Side-chain swaps in a minibinder against an Arthrobacter DUF559 protein

The target is a DUF559 domain-containing protein from an unclassified Arthrobacter, possibly just one domain of it: MLTRHPKLKGIVKARQALELIRPGSDSAPETFLRLALTAAGLPEPELQVRVVPGDPHSPAADLGYRKQRVAIQYDGGHHLTREQQSRDNRRDESFNAAGWRYFKFNADDLAGDFRGAVQRVRAALRTL

The starting design is a 63-residue minibinder: PPLTVEELRERVERAERALLRAYFALKRAGGKDPEVVEAFNEAGDRLSRLKRRLEEAERRAAQ

In silico complex, binder last:
């Protein structure tokens, strides 16, 4: 696992992520997370994965692996209104109820180049 | 009038440098400073929007 090039300068990873930021479709944190997953050798994740495929009202996560039922969300918020917290909780509950493992990561994880996040997702994808 | 492909490329390059600066500021803050995190998010959103506009302009120029 290559989280463990901790001495690799972050500028190389950041420049790579800039090239992968898609026009109008990804946030920068999501792009950095997607890059971290693929650079660690994990499969390319699906974007905007829904609990119920094809249902525009279904909860969706930023990234995911449908075959393994792993959903991944980047949470950029620092304070949530009561309303936002309730919507957030409902999304979490929906994925969990459908048998998905649901991960949320934030700026703390981004500041560490998602090293811990990659390990947790890798472990989840290797479920027997 | 709409920006030219060349003008959009220049804006994309500037936005890329701004995002790099914001990224390193975020790392220095350990992801803990809300203003730094927000600035990183805003820089990323701006870059993504400019890339869309550049892609659209390139398609028009190729027709």
């Amino acid at each position: 696992m290559l989280t463990r090039h901790p001495k690799l300068k972050g500028i190389v990873k950041a420049r790579q992520a800039l090239e992968l930021i898609r026009p109008g479709s990804d946030s920068a944190p999501e792009t950095f997370l997607r890059l971290a997953l693929t650079a660690a050798g994990l499969p390319e994740p699906e974007l905007q994965v829904r609990v119920v495929p094809g249902d525009p009202h279904s909860p969706a996560a930023d990234l995911g692996y449908r075959k393994q039922r792993v959903a991944i969300q980047y949470d950029g918020g620092h304070h949530l209104t009561r309303e936002q917290q309730s919507r957030d909780n409902r999304r979490d509950e929906s994925f969990n109820a459908a048998g998905w493992r649901y991960f949320k990561f934030n700026a703390d994880d981004l500041a560490g180049d998602f090293r811990g996040a990659v390990q947790r997702v890798r472990a989840a994808l290797r479920t027997l | 009038p709409p920006l030219t492909v060349e003008e959009l490329r220049e804006r994309v390059e500037r936005a890329e440098r701004a995002l790099l600066r914001a990224y390193f500021a975020l790392k220095r803050a350990g992801g803990k400073d809300p203003e730094v995190v927000e600035a990183f998010n805003e820089a990323g959103d701006r870059l993504s929007r400019l890339k869309r506009r550049l892609e659209e302009a390139e398609r028009r120029a190729a027709q």

Two binder helices, joined by a short loop, lie across the site. There the target offers a nonpolar patch of Ala28, Pro29, Phe32, Leu110 and Ala111, the nearby acids Asp108 and Asp113, and a helix running into a loop around Pro23. All structures and binding outcomes here are computed, not measured. Each design is made from, and compared with, the current lead, which at first is the starting design. Swaps always refer to binder residues.

Bottom line on E16D, L26F, F40V and R52K: much poorer predicted binding. In the lead, binder Phe40 rests on target Ala28, Pro29, Phe32 and Leu110, while binder Leu26 meets target Leu110 and Ala111. Valine may underfill the first spot and phenylalanine crowd the second, but no reliable pose emerges to confirm either idea.

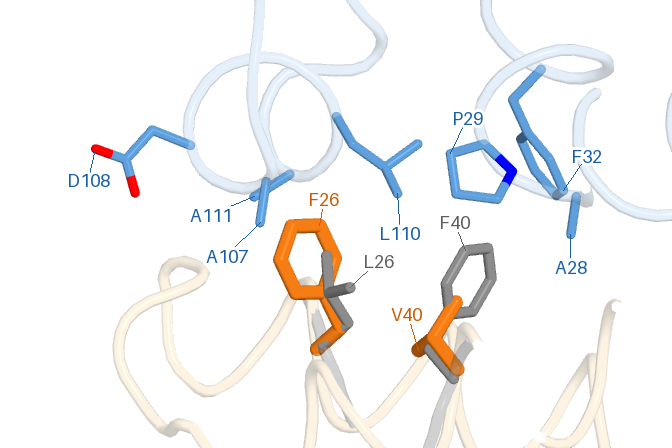
F40V and L26F overlaid on the earlier pose near target Phe32 and Leu110, with old side chains gray, new ones orange and target residues blue. These views use one predicted model apiece and draw its polar contacts as dashes; some don't hold up in repeat predictions, and the text doesn't count them.

If E16R, L19F, G31F and V37I are made, binding is predicted to be far poorer. Binder Glu16 and Leu19 originally lie against target Leu18, and binder Val37 against target Ala107. Every swap adds bulk, and the loop loses a flexible glycine. Crowding is plausible, though the new placement is uncertain.

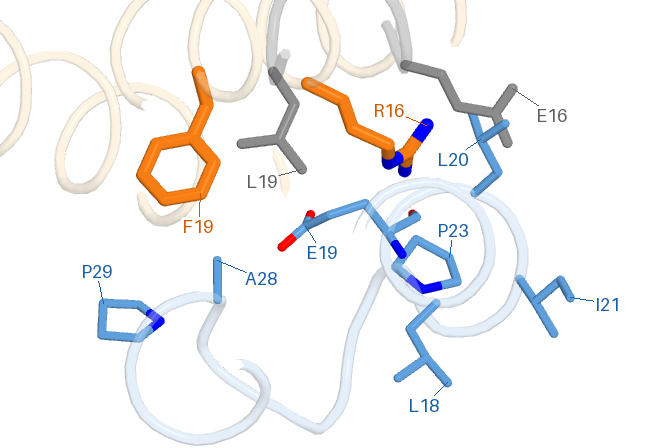
L19F and E16R beside target Leu18, Ile21 and Ala28.

With K32Y and F40L, the modelled complex seems much more loosely bound, with no settled pose. Tyrosine lacks the charge for the salt bridge that binder Lys32 makes to target Asp108, and leucine offers the nonpolar patch less surface than phenylalanine. Either loss could be responsible.

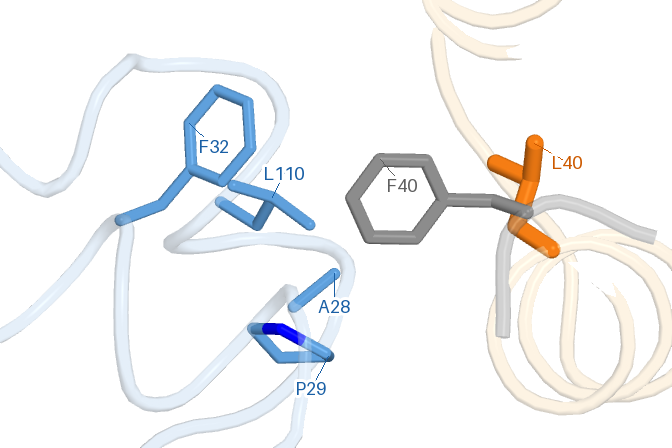
F40L overlaid on the earlier pose, with target Ala28, Pro29, Phe32 and Leu110.

Bottom line on V37S and E55R: improved predicted binding. On helix 2, Ser37 only grazes target Ala107, where valine sat snugly. Arg55 now lies against target Pro23, which glutamate hardly reached, and binder Arg52 gains contact with target Gly24. Arginine's long chain may suit the proline ring, though the swaps are not tested separately. Both carry forward into the current lead.

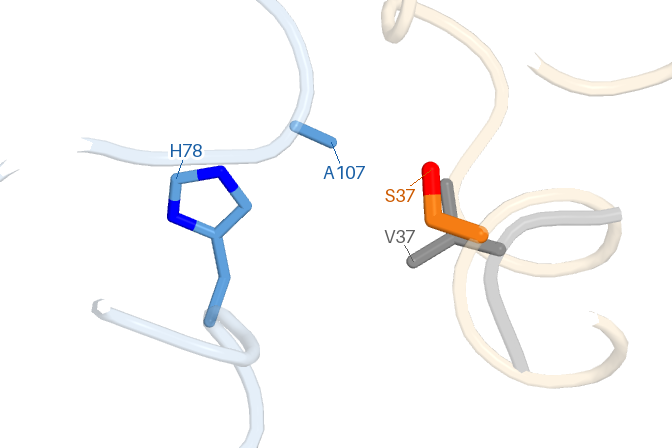
V37S near target His78 and Ala107.

If L20A, F24Y, F40Y and R55H are made, binding is expected to be much weaker. Alanine cannot match binder Leu20's reach to target Ala14, Arg15 and Leu18, and histidine is shorter than the arginine at target Pro23. The tyrosines add hydroxyls to rings that had largely nonpolar neighbors. No dependable pose separates these effects.

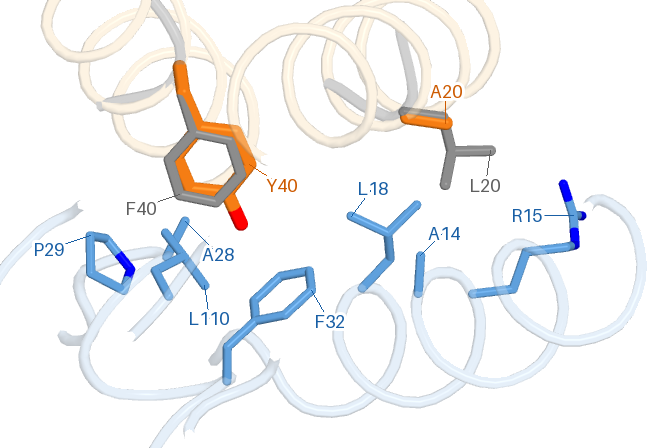
F40Y and L20A overlaid on the earlier pose, with target Leu18, Pro29 and Phe32.

With K51A and E58R, the predicted complex seems far looser, and its arrangement is unresolved. Binder Lys51 hydrogen-bonds to the backbone of target Leu18 and Ile21, which alanine's side chain cannot do. Binder Glu58 has no lasting contact to lose. The missing bonds may matter in this setting, but so may the charge reversal.

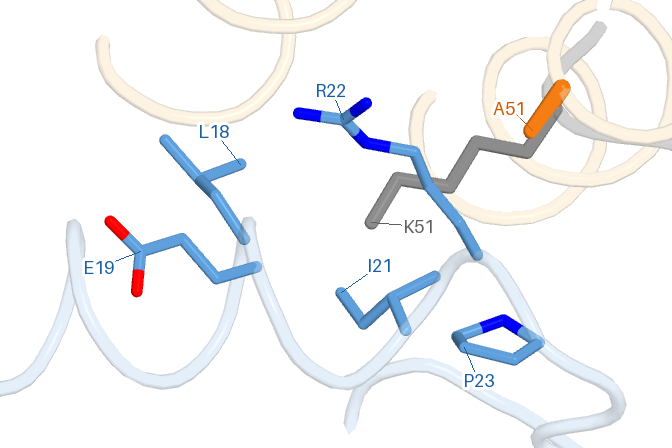
K51A beside target Leu18, Ile21 and Pro23.

Bottom line on L20M, R28N, S48Q and K51A: greatly improved predicted binding. The binder shifts on the target. Ser48 had hydrogen-bonded to the backbone of target Arg22 and Gly24; the longer Gln48 lies against target Leu20 and bonds to Ser25 and the Asp26 backbone. Binder Ala51 and Leu47 settle against target Ile21, whose backbone gains a hydrogen bond from binder Arg55.

Helix 1 meanwhile gives up contacts with target Ile11, Ala14 and Leu18, and neither binder Met20 nor Asn28 touches the target steadily. Since K51A also appears in the previous design, its effect probably depends on context: a small residue may let helix 2 approach while glutamine grips the target loop. All four swaps join the current lead.

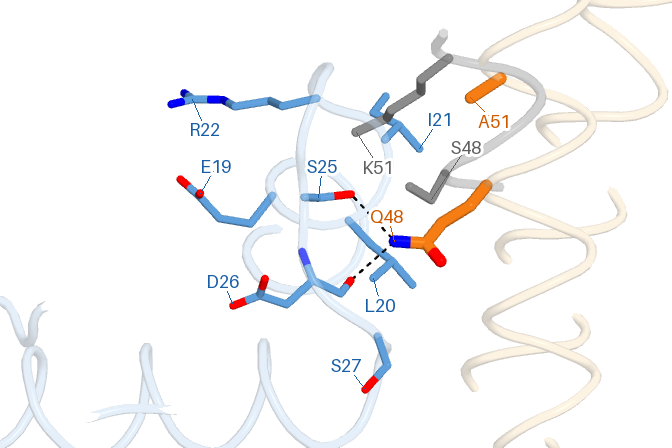
S48Q and K51A with target Leu20, Ile21, Ser25 and Asp26.

If L26M and A51K are made, binding is predicted to be far poorer, with no trustworthy pose. Lysine returns to a spot where alanine now sits against target Ile21, and may no longer fit. Methionine also replaces the branched leucine at target Leu110 and Ala111, so the cause stays open.

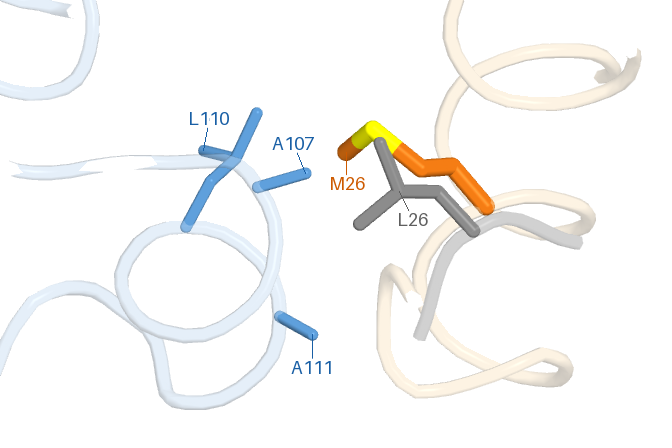
L26M near target Ala107, Leu110 and Ala111.

With L19I, K32G, F40Y and N41S, the modelled complex seems much less tightly bound. Binder Leu19 and Asn41 only brush the target in the lead. The likelier causes are losing the salt bridge to target Asp108 and bringing a hydroxyl to the nonpolar patch, although the new pose is too uncertain to check.

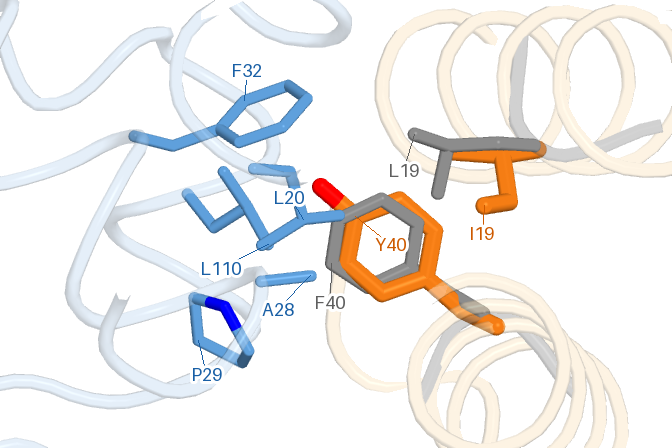
F40Y and L19I overlaid on the earlier pose, with target Leu20, Ala28 and Phe32.

Bottom line on Y23N and R55W: a large drop in predicted binding, and no clear pose. Binder Tyr23 leans on target Phe32 while hydrogen-bonding to Asp113, and asparagine is probably too short for both jobs. Tryptophan lacks the flexible reach with which binder Arg55 finds the target Ile21 backbone.

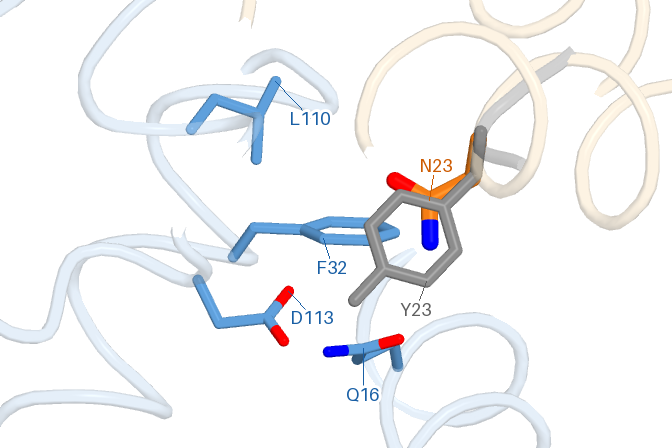
Y23N overlaid on the earlier pose, with target Phe32 and Asp113.

If Y23E, S37E, G44Q and R55S are made, binding is expected to be far weaker. Glutamate at 23 would face target Asp113 with a like charge, and serine at 55 gives up arginine's reach. Binder Ser37 and Gly44 skim the target and may have little room to grow. Without a credible pose, these remain inferences.

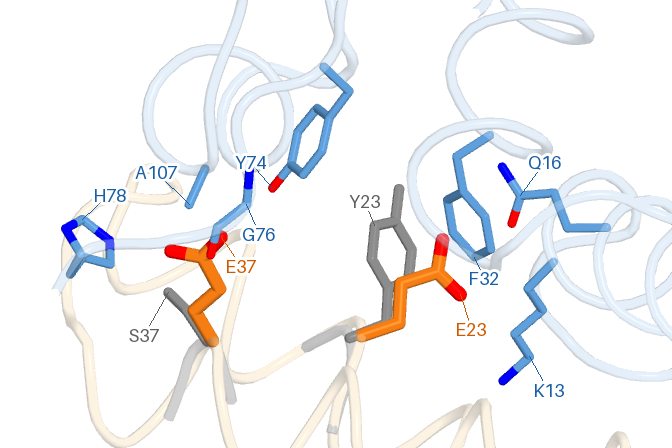
Y23E and S37E overlaid on the earlier pose, with target Phe32, His78 and Ala107.

With L19A, Y23A, L26A and G31P, the predicted complex seems much looser and has no definite arrangement. The alanines strip helix 1 of side chains that cover target Phe32, Leu110 and Ala111 and bond to Asp113. Proline may also strain the binder loop.

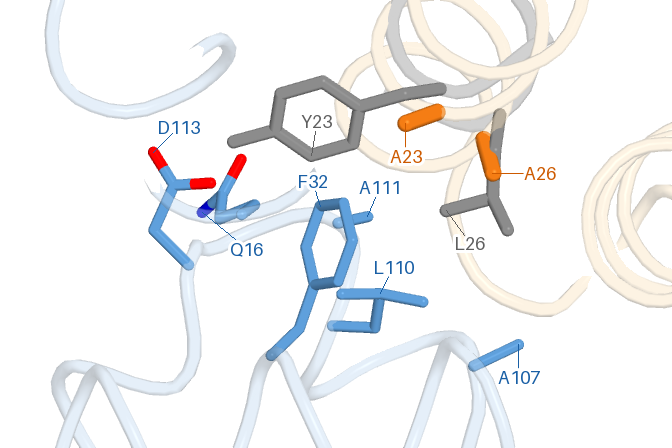
Y23A and L26A overlaid on the earlier pose, with target Phe32, Leu110 and Ala111.

Bottom line on E13Y, E16H, M20L and L26I: much poorer predicted binding, with the placement in doubt. Binder Glu13 and Met20 have no regular partners, while Glu16 touches target Ala17. Isoleucine branches closer to the backbone than leucine and may fit target Leu110 and Ala111 less well, but the old contacts do not identify a cause.

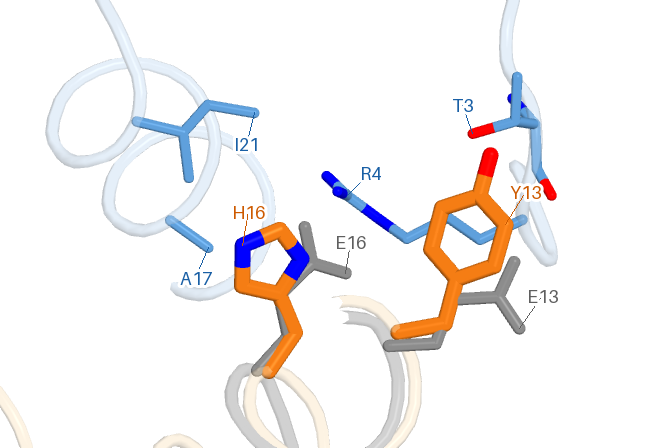
E16H and E13Y overlaid on the earlier pose, with target Arg4, Ala17 and Ile21.

If Y23W and F24G are made, binding is predicted to be far poorer, with no convincing pose. Tryptophan stays aromatic but lacks tyrosine's hydroxyl for target Asp113. Binder Phe24 has no steady contact in the lead, yet glycine there could destabilize helix 1.

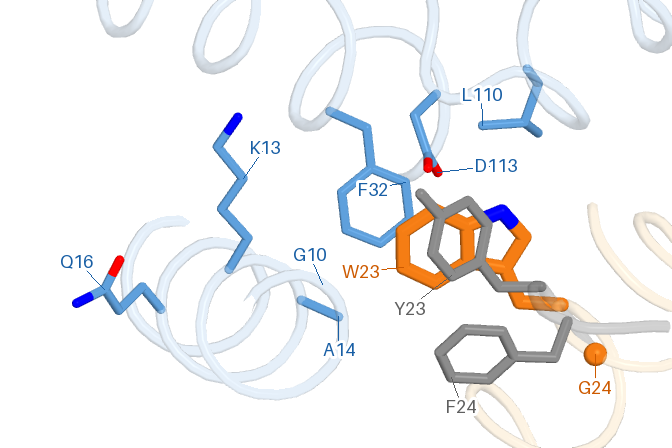
Y23W and F24G near target Lys13, Phe32 and Asp113.

With M20E, N41D, Q48I and E56R, the modelled complex seems far more loosely bound. The pose shifts. Binder Ile48 touches target Ile21 and Ser27 but cannot make glutamine's hydrogen bonds to Ser25 and Asp26. Binder Leu47 and Ala51 leave target Ile21, and binder Arg55 comes off Pro23, although binder Lys27 gains a bond to the target Ala111 backbone. The other new side chains make little or no contact. This suggests that Gln48 helps position helix 2, without isolating it.

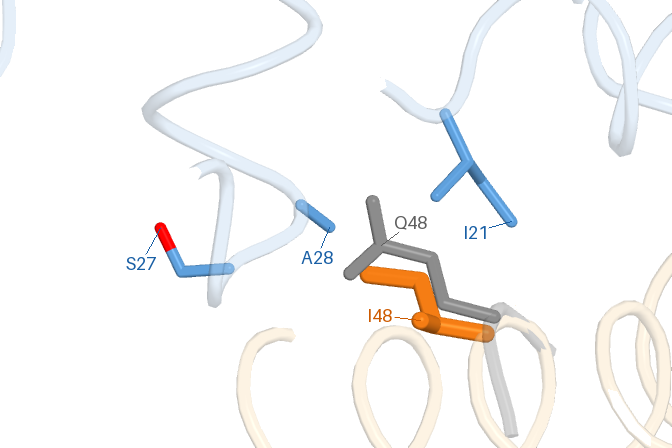
Q48I with target Ile21, Ser27 and Ala28, with the old binder overlaid on the new pose.

Bottom line on E13D, E16P, F40W and R55Y: sharply reduced predicted binding, and no reliable pose. Proline at 16 could kink helix 1 where it meets target Ala17. Tryptophan may be too large for the patch at target Phe32, and tyrosine may miss arginine's bond to the target Ile21 backbone.

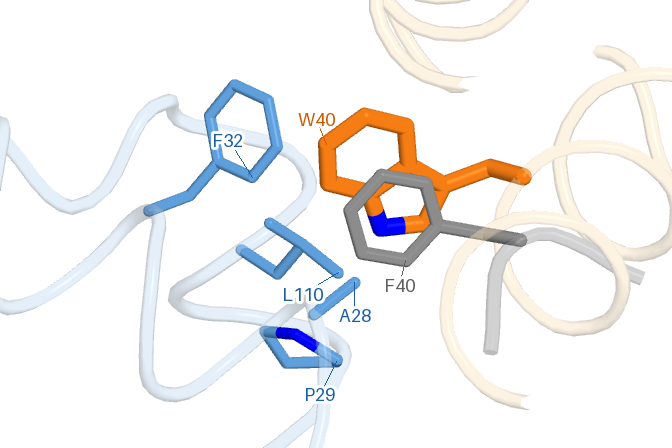
F40W with target Ala28, Pro29, Phe32 and Leu110.

If M20E and K32R are made, binding is expected to be much weaker. Binder Glu20 picks up contact with target Ile11, an unpromising partner for a charged group. Arg32 keeps the positive charge but only grazes target Asp108, losing lysine's salt bridge. Geometry may matter as much as charge here, though M20E also appears in an earlier weakened design and could contribute.

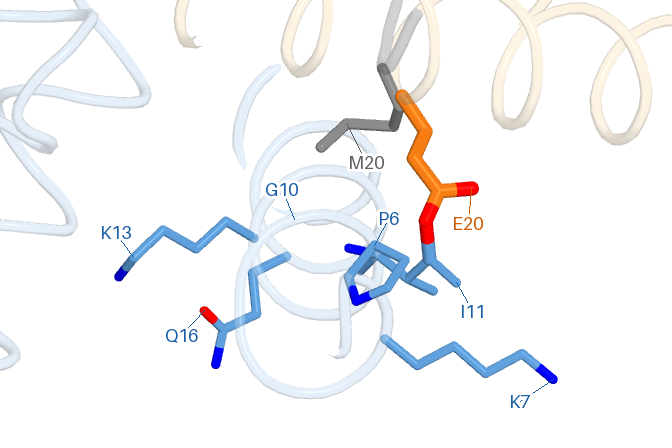
M20E near target Lys7, Ile11 and Lys13.

With M20L, F40M, N41F and R55H, the predicted complex seems far less tightly bound. Methionine at 40 is nonpolar but lacks a flat ring, phenylalanine at 41 adds bulk near target Pro29 and Gly76, and histidine shortens the reach toward target Pro23. The pose is too uncertain to rank these explanations.

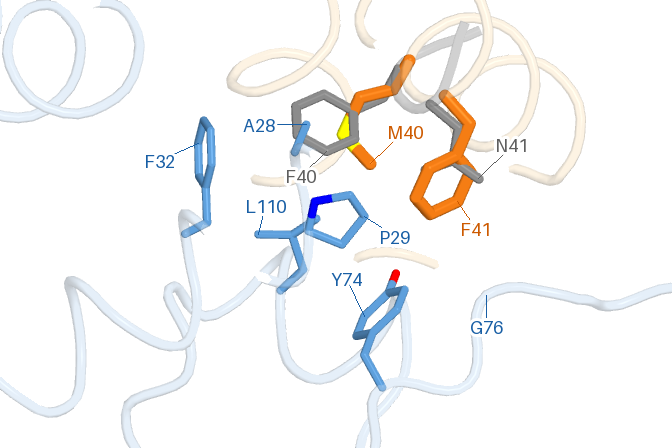
F40M and N41F overlaid on the earlier pose, with target Pro29, Phe32 and Gly76.

Bottom line on F24L and K27Y: far poorer predicted binding, with no settled placement. Binder Lys27 lies against target Ala111 and forms a salt bridge with Asp113, which neutral tyrosine cannot replace. That looks the likelier cause, since binder Phe24 makes no lasting contact.

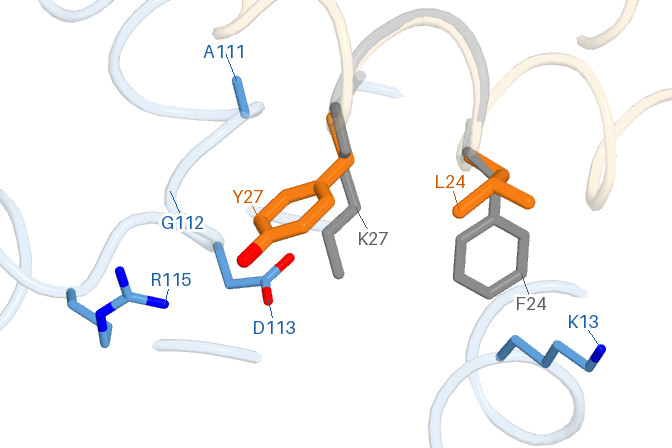
K27Y and F24L overlaid on the earlier pose, with target Lys13, Ala111 and Asp113.

The best design overall carries L20M, R28N, V37S, S48Q, K51A and E55R. It is predicted to bind far better than the start, with a confidently modelled interface: PPLTVEELRERVERAERALMRAYFALKNAGGKDPEVSEAFNEAGDRLQRLARRLREAERRAAQ

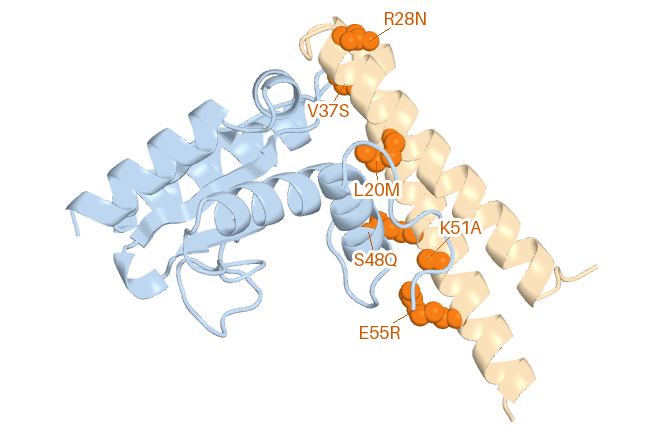
The whole final complex, with the target pale blue, the binder pale orange and side chains that differ from the start as orange spheres.

For this target, the predictions favor a nonpolar center with polar anchors around it. Binder Phe40 covers target Ala28, Pro29, Phe32 and Leu110, and binder Leu26 meets Leu110 and Ala111. Binder Tyr23 supplies a ring for target Phe32 and a hydroxyl for Asp113. Lysines at binder positions 27 and 32 pair with target Asp113 and Asp108, respectively.

Along helix 2, the predictions favor glutamine at 48 to hydrogen-bond with target Ser25 and Asp26, leucine at 47 and a small alanine at 51 against target Ile21, and a long arginine at 55 reaching the Ile21 backbone and Pro23. They disfavor designs that resize Phe40 or Leu26, replace Tyr23 or either lysine, put a nonpolar residue at 48, or restore lysine at 51 alongside Gln48. Because every design changes several residues together, these preferences are inferred from combinations rather than established one position at a time.